# Tuning a helical minibinder against glutaredoxin

The target is glutaredoxin: MMSEDFGEEDSFGARAMQERTHAELQEMVSSHNILAFIKGNRLMPQCGYSGTLVNILQSLSVPFETVDVLADERIRQGIKDFSNWPTIPQLYLGGEFIGGADIVIELFQSGELQEMIEVAAAS

The starting design is a 67-residue minibinder: MSEEKREIAEILEKLVNKLQLATSKLILGVRILERQGADPNIIKYGRQAIDELIEIRKAILAVIESM

Predicted complex (target, then binder):
Amino acid sequence: MMSEDFGEEDSFGARAMQERTHAELQEMVSSHNILAFIKGNRLMPQCGYSGTLVNILQSLSVPFETVDVLADERIRQGIKDFSNWPTIPQLYLGGEFIGGADIVIELFQSGELQEMIEVAAAS
Amino acid sequence: MSEEKREIAEILEKLVNKLQLATSKLILGVRILERQGADPNIIKYGRQAIDELIEIRKAILAVIESM
């Protein structure tokens, strides 16, 4: 008798959805040279950290894409699991997870972010 | 959470940030070497080091989460 059907079905469904979300995220980060997961969109960031990251990228005058995690809870939780990083925003260059706002700020101030972007674009 | 635990968690959070900063710089270095045609074994060892740093970060984050 399947007395745990609801619990097992929910757990199996959650794992299947997590796997689909992970594959979707892998395709997103691989398809763009510069991709930022933020709260809000690039015109209207919804938190100070997301706004700071967008401002940094805009100041570099390079093409970049954003994903609004507030628009899709699957993506919001999924990207945290994908990177093993607990916070938003998150920056990806050339398919690689770079860091959140504090790390991006430090790399920008040292000039290393600009170099990383150039390397990702050349690949 | 006690004051001592909060202080320790803050230290661990700073360590996680420093670790990811180092990881990101190593990723940059490995990509530069790869573009320059470095020996595949050098790229392999660089990638292995990145993976180890990521595993350490995951362990520290798990400790923070358990607090």

The site on the target has three parts: a loop carrying N84, W85 and P86, a strand from E96 to G99, and a helical surface where the hydrophobic I103, L107, M116 and V119 lie among the acidic D102, E106, E112 and E115. The binder's first helix runs along the strand and the helical surface, while its second helix reaches the loop and E96. Throughout, residues numbered up to 67 are the binder's, and higher numbers are the target's.

Nothing here is measured in a lab; every structure and every effect comes from a computer prediction. A script picks the substitutions and makes each mutant from the baseline, the best design so far.

## Mutant 1

We begin with V16I+R31L+K58R+L61V. On the first helix, V16 rests on W85, and R31 touches V119 and hydrogen-bonds to the G94 backbone. On the second, K58 meets N84 and L61 meets P86.

The modelled interaction gets weaker, so we keep the starting design. I16 reaches P86 and V61 moves over to N84, but L31 loses G94 and only grazes V119. That lost hydrogen bond may contribute, although the substitutions cannot be separated.

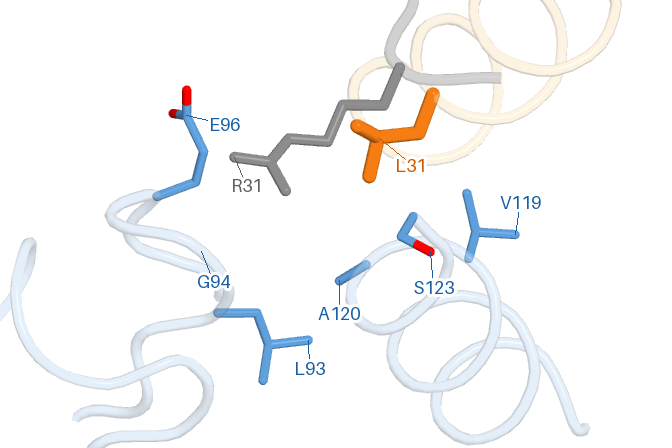
R31L near target G94, E96 and V119, with the old side chain in gray, the new one in orange and the target's residues in blue. Only one of the repeated predictions is pictured each time, with dashes for its possible hydrogen bonds; the text counts only contacts that most of the models share.

## Mutant 2

M67L changes the binder's last residue, which has no lasting contact with the target.

Predicted binding is essentially unchanged, and we keep M67. Leucine makes no steady contact either, which probably explains why the swap is harmless.

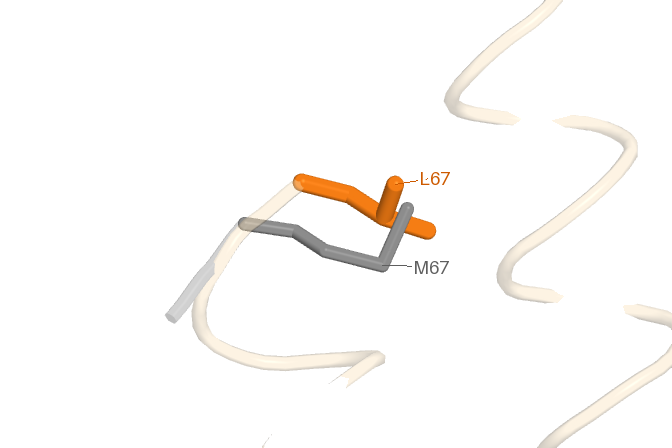
M67L, with no target residue near enough to be drawn.

## Mutant 3

Next comes Q20W+R31A+R47H+R57L. Q20 lies against W85, F97 and I103 and hydrogen-bonds to the backbone of F97 and I98. R31 bonds to the G94 backbone, R47 forms a salt bridge with E96, and R57 bonds to the S83 backbone beside W85.

This is predicted to be very harmful, and the model can no longer place the binder reliably. Stripping away so many polar anchors at once is a plausible cause.

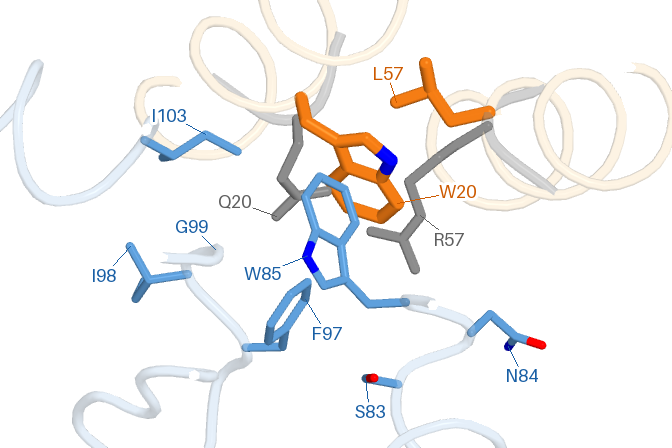
Q20W and R57L laid onto the baseline's pose, near target S83, W85, F97 and I98.

## Mutant 4

Now take L15I+V16A+N17R+L61Y. L15 makes no steady contact, V16 rests on W85, N17 just brushes W85, D102 and I103, and L61 sits on P86.

Predicted binding is improved, and all four substitutions enter the baseline. R17 packs against W85 and forms a salt bridge with D102, while Y61 covers both W85 and P86. A16 only skims W85, and I15 stays out of contact. The charge pair and the broader aromatic surface are likely contributors, though neither is tested alone.

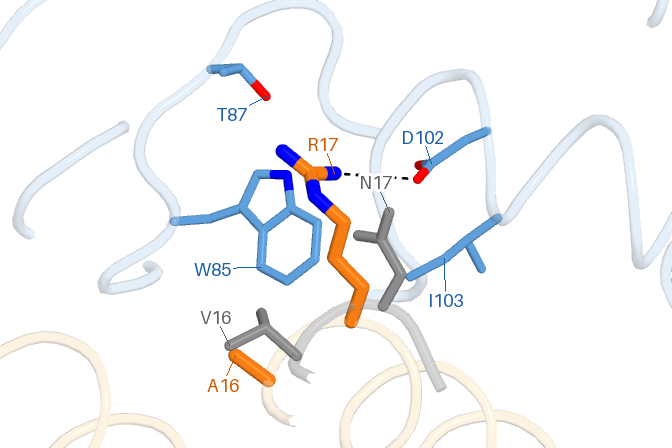
N17R and V16A near target W85, T87, D102 and I103.

## Mutant 5

A16P+K25A+L28M+I32L stays on the first helix. A16 skims W85, K25 lies on L107 and pairs with E112, L28 rests on E115 and M116, and I32 brushes E115 and V119.

The change is computed to be unfavorable. M28 packs against M116 and V119, but A25 cannot pair with E112, and R17 slips off W85. The missing salt bridge could be responsible, as could a proline straining the helix.

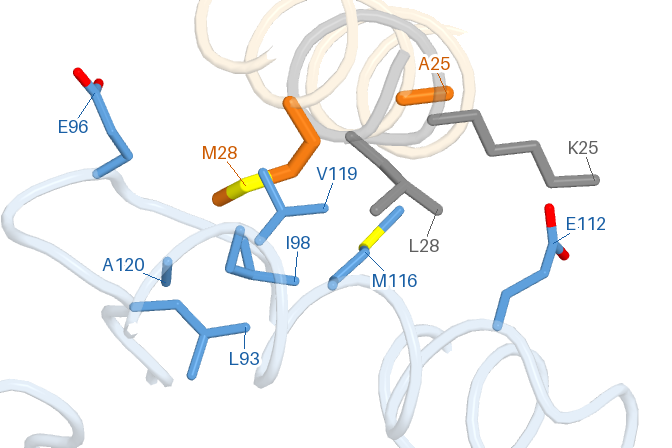
L28M and K25A near target E112, M116 and V119.

## Mutant 6

S24H replaces a first-helix serine that nestles against I98 and hydrogen-bonds to its backbone.

The modelled interaction gets much weaker, leaving no trustworthy pose. Histidine presumably cannot reproduce the close hydrogen bond that the small hydroxyl makes to the strand.

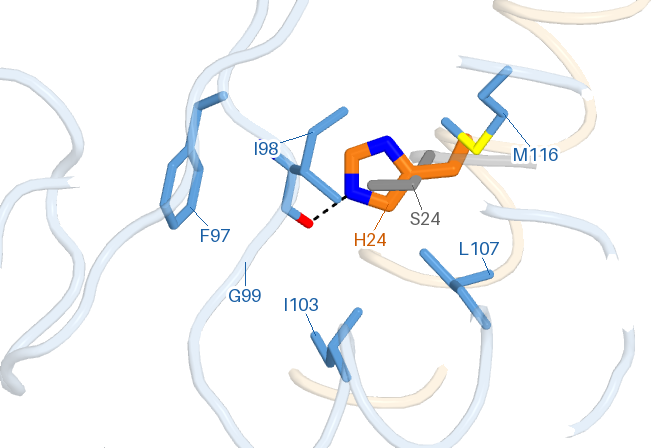
S24H near target F97, I98, I103 and L107.

## Mutant 7

Consider R17E+Q20K+I27S+R35Y. R17 pairs with D102, Q20 bonds to the strand, I27 leans on E96, and R35 lightly touches E118, V119 and A122.

Predicted binding is sharply reduced, with no dependable placement. E17 would put a negative charge near D102, and lysine cannot both donate and accept hydrogen bonds as the Q20 amide can. Either might matter.

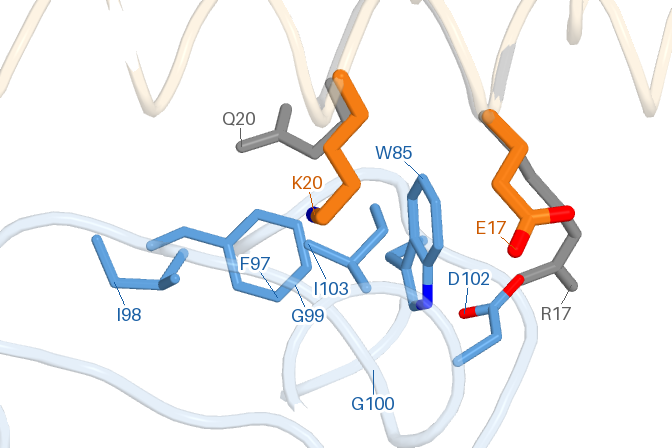
Q20K and R17E laid onto the baseline's pose, near target F97, I98 and D102.

## Mutant 8

K25E+R35H+R47H+R57Q alters four basic residues. K25 pairs with E112 and R47 with E96, R57 bonds to the backbone of S83 and N84, and R35 sits loosely near V119.

The set is computed to be strongly unfavorable, and the binder's position becomes uncertain. Losing this much positive charge probably suits the acidic site poorly.

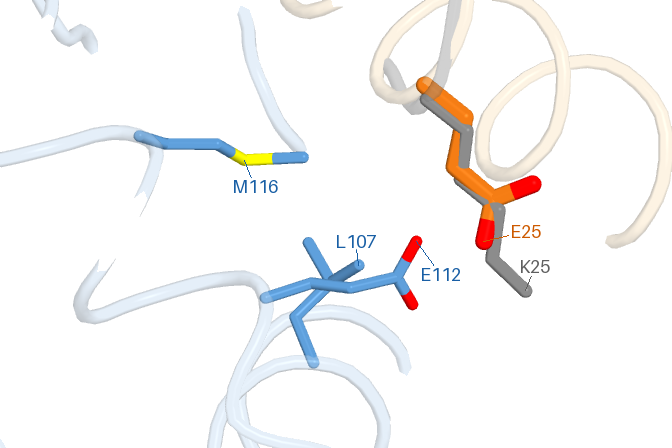
K25E near target L107, E112 and M116.

## Mutant 9

In R17N+Q20E+R47K+Y61L, the outgoing residues are the partners of D102 (R17), the strand backbone (Q20), E96 (R47), and W85 and P86 (Y61).

Predicted binding falls steeply, and no convincing complex emerges. Glutamate has nearly glutamine's shape but lacks its hydrogen-bond donor, which may spoil the pairing with the strand. Undoing N17R and L61Y could add to the loss.

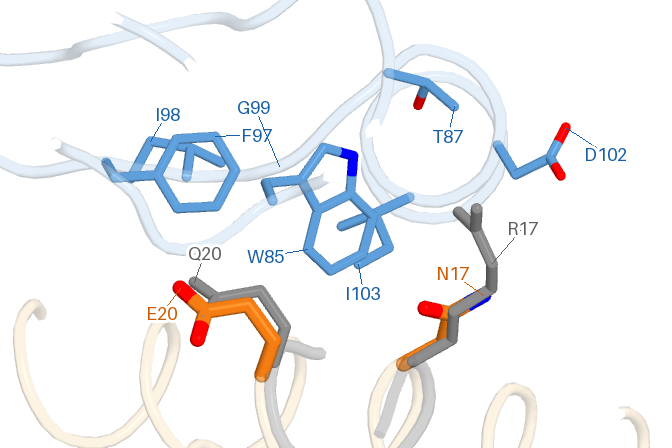
Q20E and R17N near target W85, F97, I98 and D102.

## Mutant 10

We move to L21F+K25Q+L28H+K58R. L21 rests on E106 and L107, K25 on L107 and E112, L28 on E115 and M116, and K58 on N84.

The modelled interaction gets far weaker. The binder shifts, none of the new side chains keeps a steady contact, and R31 and Y61 lose contacts too. Residues 21, 25 and 28 form a stripe along one helix face, so changing them together may unseat it.

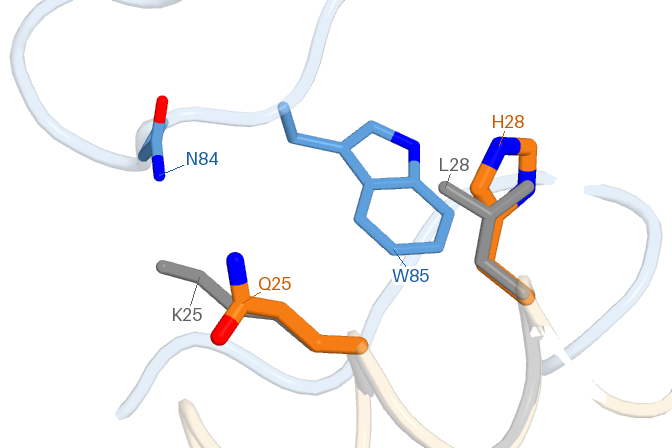
L28H and K25Q, with the old binder laid onto the new pose and target N84 and W85 drawn.

## Mutant 11

K25D changes only the lysine that lies across L107 and forms a salt bridge with E112.

It is predicted to be severely harmful, and the model finds no reliable pose. Aspartate is short and negative, so it probably gives up the packing while turning attraction to E112 into repulsion.

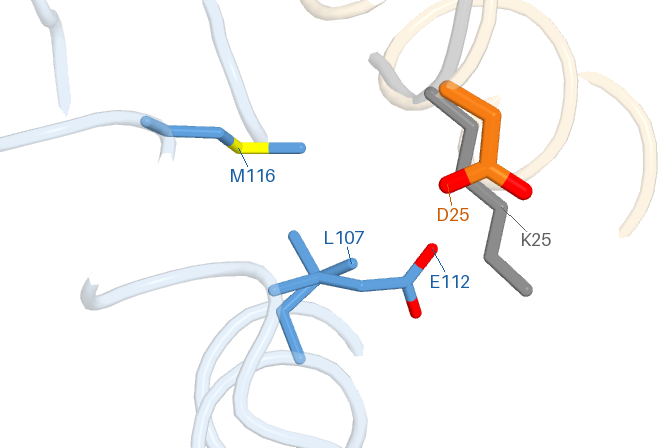
K25D laid onto the baseline's pose, near target L107, E112 and M116.

## Mutant 12

Next is K25W+I27Y+K58S+Y61L. K25 meets L107 and E112, I27 meets E96, K58 meets N84, and Y61 spans W85 and P86.

Predicted binding is greatly reduced. W25 hydrogen-bonds to E112, Y27 stays on E96, S58 bonds to N84, and L61 keeps only P86. The new hydrogen bonds apparently do not make up for the lost salt bridge and the lost packing on L107 and W85.

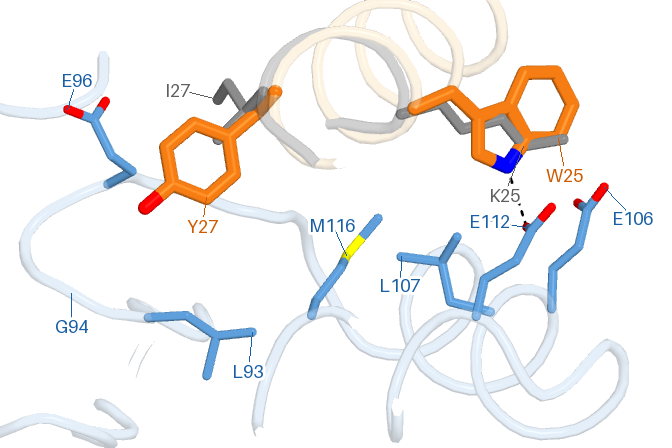
K25W and I27Y near target E96, L107 and E112.

## Mutant 13

L21F+L28V+I32V+Y61L trades among hydrophobic side chains. L21 sits on E106 and L107, L28 on E115 and M116, I32 loosely by V119, and Y61 on W85 and P86.

The result is computed to be highly unfavorable. F21 adds I103, and both valines reach V119. However, L61 merely grazes N84, and packing is lost between Q20 and I98 and between K25 and E112. The new shapes may disturb their neighbors' fit.

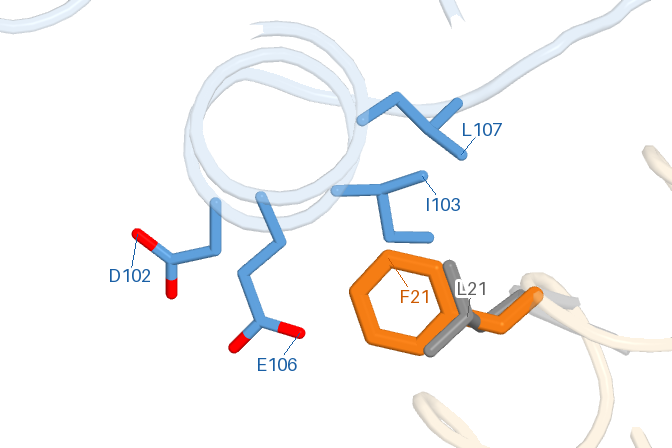
L21F near target I103, E106 and L107.

## Mutant 14

Now for I27A+L28R+R47Q+Y61F. I27 and R47 both engage E96, L28 lies on E115 and M116, and Y61 covers W85 and P86.

The modelled interaction gets much weaker. R28 pairs with E115 and F61 keeps the tyrosine's contacts, but A27 and Q47 all but abandon E96. K25 also loses its packing, and R31 its bond to G94. These losses probably outweigh the new salt bridge.

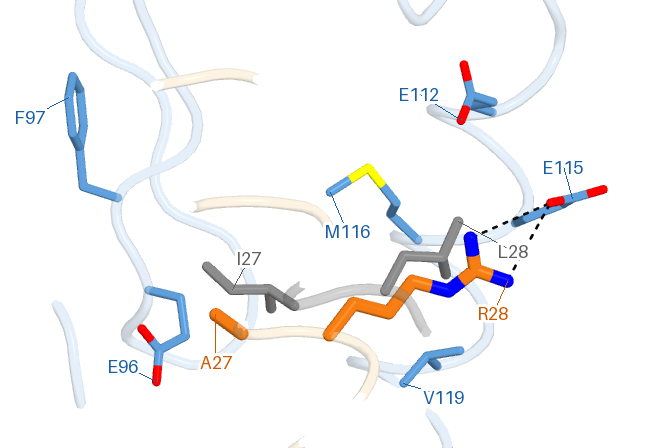
L28R and I27A near target E96, E115 and M116.

## Mutant 15

Q20I replaces the glutamine that packs among W85, F97, I98 and I103 and bonds to the strand backbone.

Predicted binding is heavily reduced. I20 still touches W85, F97 and I103, but the hydrogen bonds to F97 and I98 disappear. This suggests that hydrophobic packing cannot stand in for the amide.

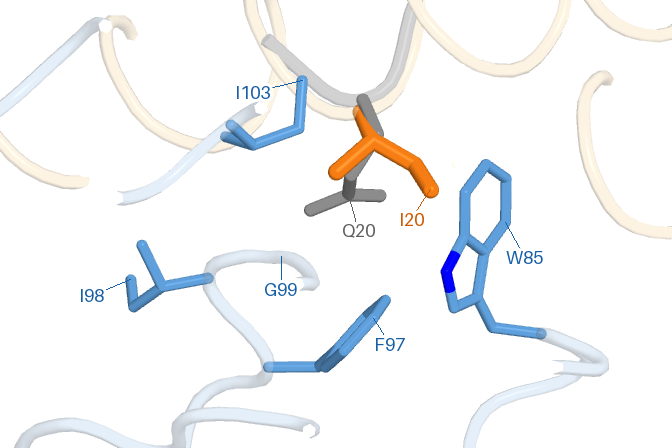
Q20I near target W85, F97, I98 and I103.

## Mutant 16

R17F+S24F+I27L+R31Y runs along the first helix. R17 pairs with D102, S24 and R31 bond to the backbone of I98 and G94 respectively, and I27 leans on E96.

This is predicted to be harmful. F17 packs against D102 and I103, F24 spreads over I98, L107, E112 and M116, and L27 and Y31 both reach M116. The added packing seems not to repay the lost polar bonds. Since phenylalanine finds room at 24 here, bulk alone is unlikely to explain S24H.

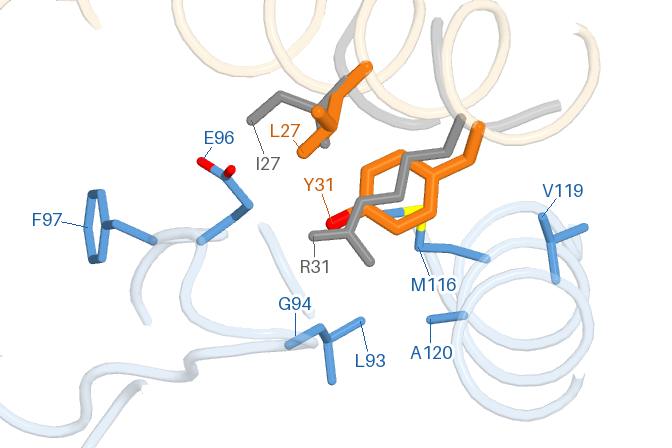
R31Y and I27L near target G94, E96, M116 and V119.

## Mutant 17

Q20F puts an aromatic ring where glutamine lies beside W85 and bonds to F97 and I98.

It is computed to be very unfavorable, with no well-defined pose. Like isoleucine, phenylalanine probably leaves the strand's backbone groups without a partner.

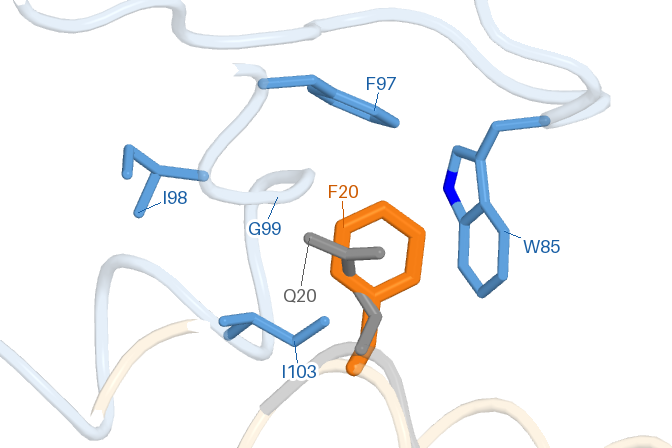
Q20F near target W85, F97, I98 and I103.

## Mutant 18

L28R now comes on its own, replacing the leucine on E115 and M116.

The modelled interaction gets weaker, though less so than in mutant 14. R28 keeps both contacts and adds a salt bridge with E115, so the contacts do not explain the loss. Perhaps a charge is costly this close to the hydrophobic M116.

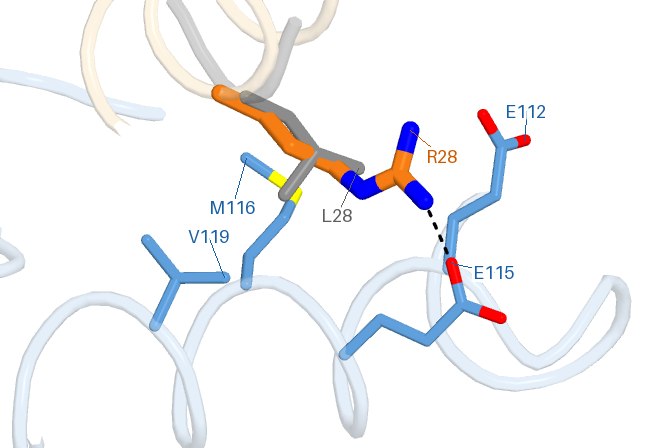
L28R near target E112, E115, M116 and V119.

## Mutant 19

G29R changes the next residue along the first helix, a glycine with no steady target contact.

The substitution is predicted to be helpful and joins the baseline. R29 forms salt bridges with E112 and E115, while L28 gains packing on E112 and L21 on I103. Arginine here probably works by reaching the acidic patch without displacing the leucine. It may also steady the helix better than glycine.

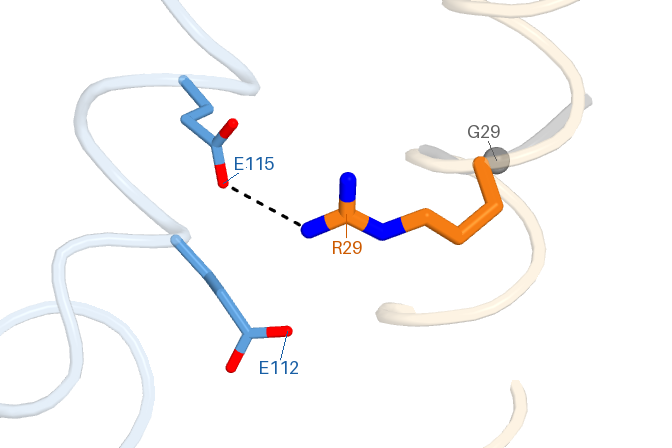
G29R near target E112 and E115.

## What this target wants

The best design is mutant 19, carrying L15I+V16A+N17R+G29R+L61Y. Its interface is modelled with confidence, and its predicted binding is far better than the starting design's.

Its sequence is: MSEEKREIAEILEKIARKLQLATSKLILRVRILERQGADPNIIKYGRQAIDELIEIRKAIYAVIESM

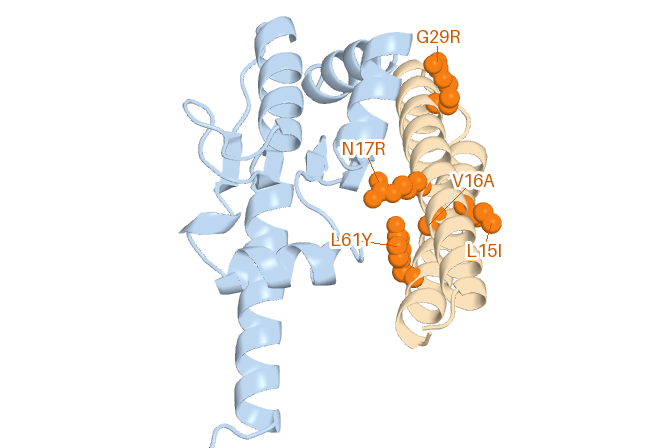
The whole final complex, with the target in pale blue, the binder in pale orange and the side chains that differ from the start as orange spheres.

At the center, the predictions favor polar side chains that hydrogen-bond to the target's strand: glutamine at binder position 20 and serine at 24. Around them, they favor positive charges facing the target's acids, with K25 on E112 and R29 on E112 and E115. Single substitutions support these four positions. R17 on D102 and R47 on E96 fit the same pattern, but are only tested in combinations.

The favored packing comes from leucines at 21 and 28 against L107 and M116, and I27 against E96. At the loop, an aromatic residue at 61 covers W85 and P86, while R57 bonds to the backbone. Of these, only position 28 is tested alone.

The predictions argue against acids facing this acidic site, and against trading backbone hydrogen bonds for hydrophobic bulk. They also argue against giving up L28 for a salt bridge, favoring a charge at the unused position next door.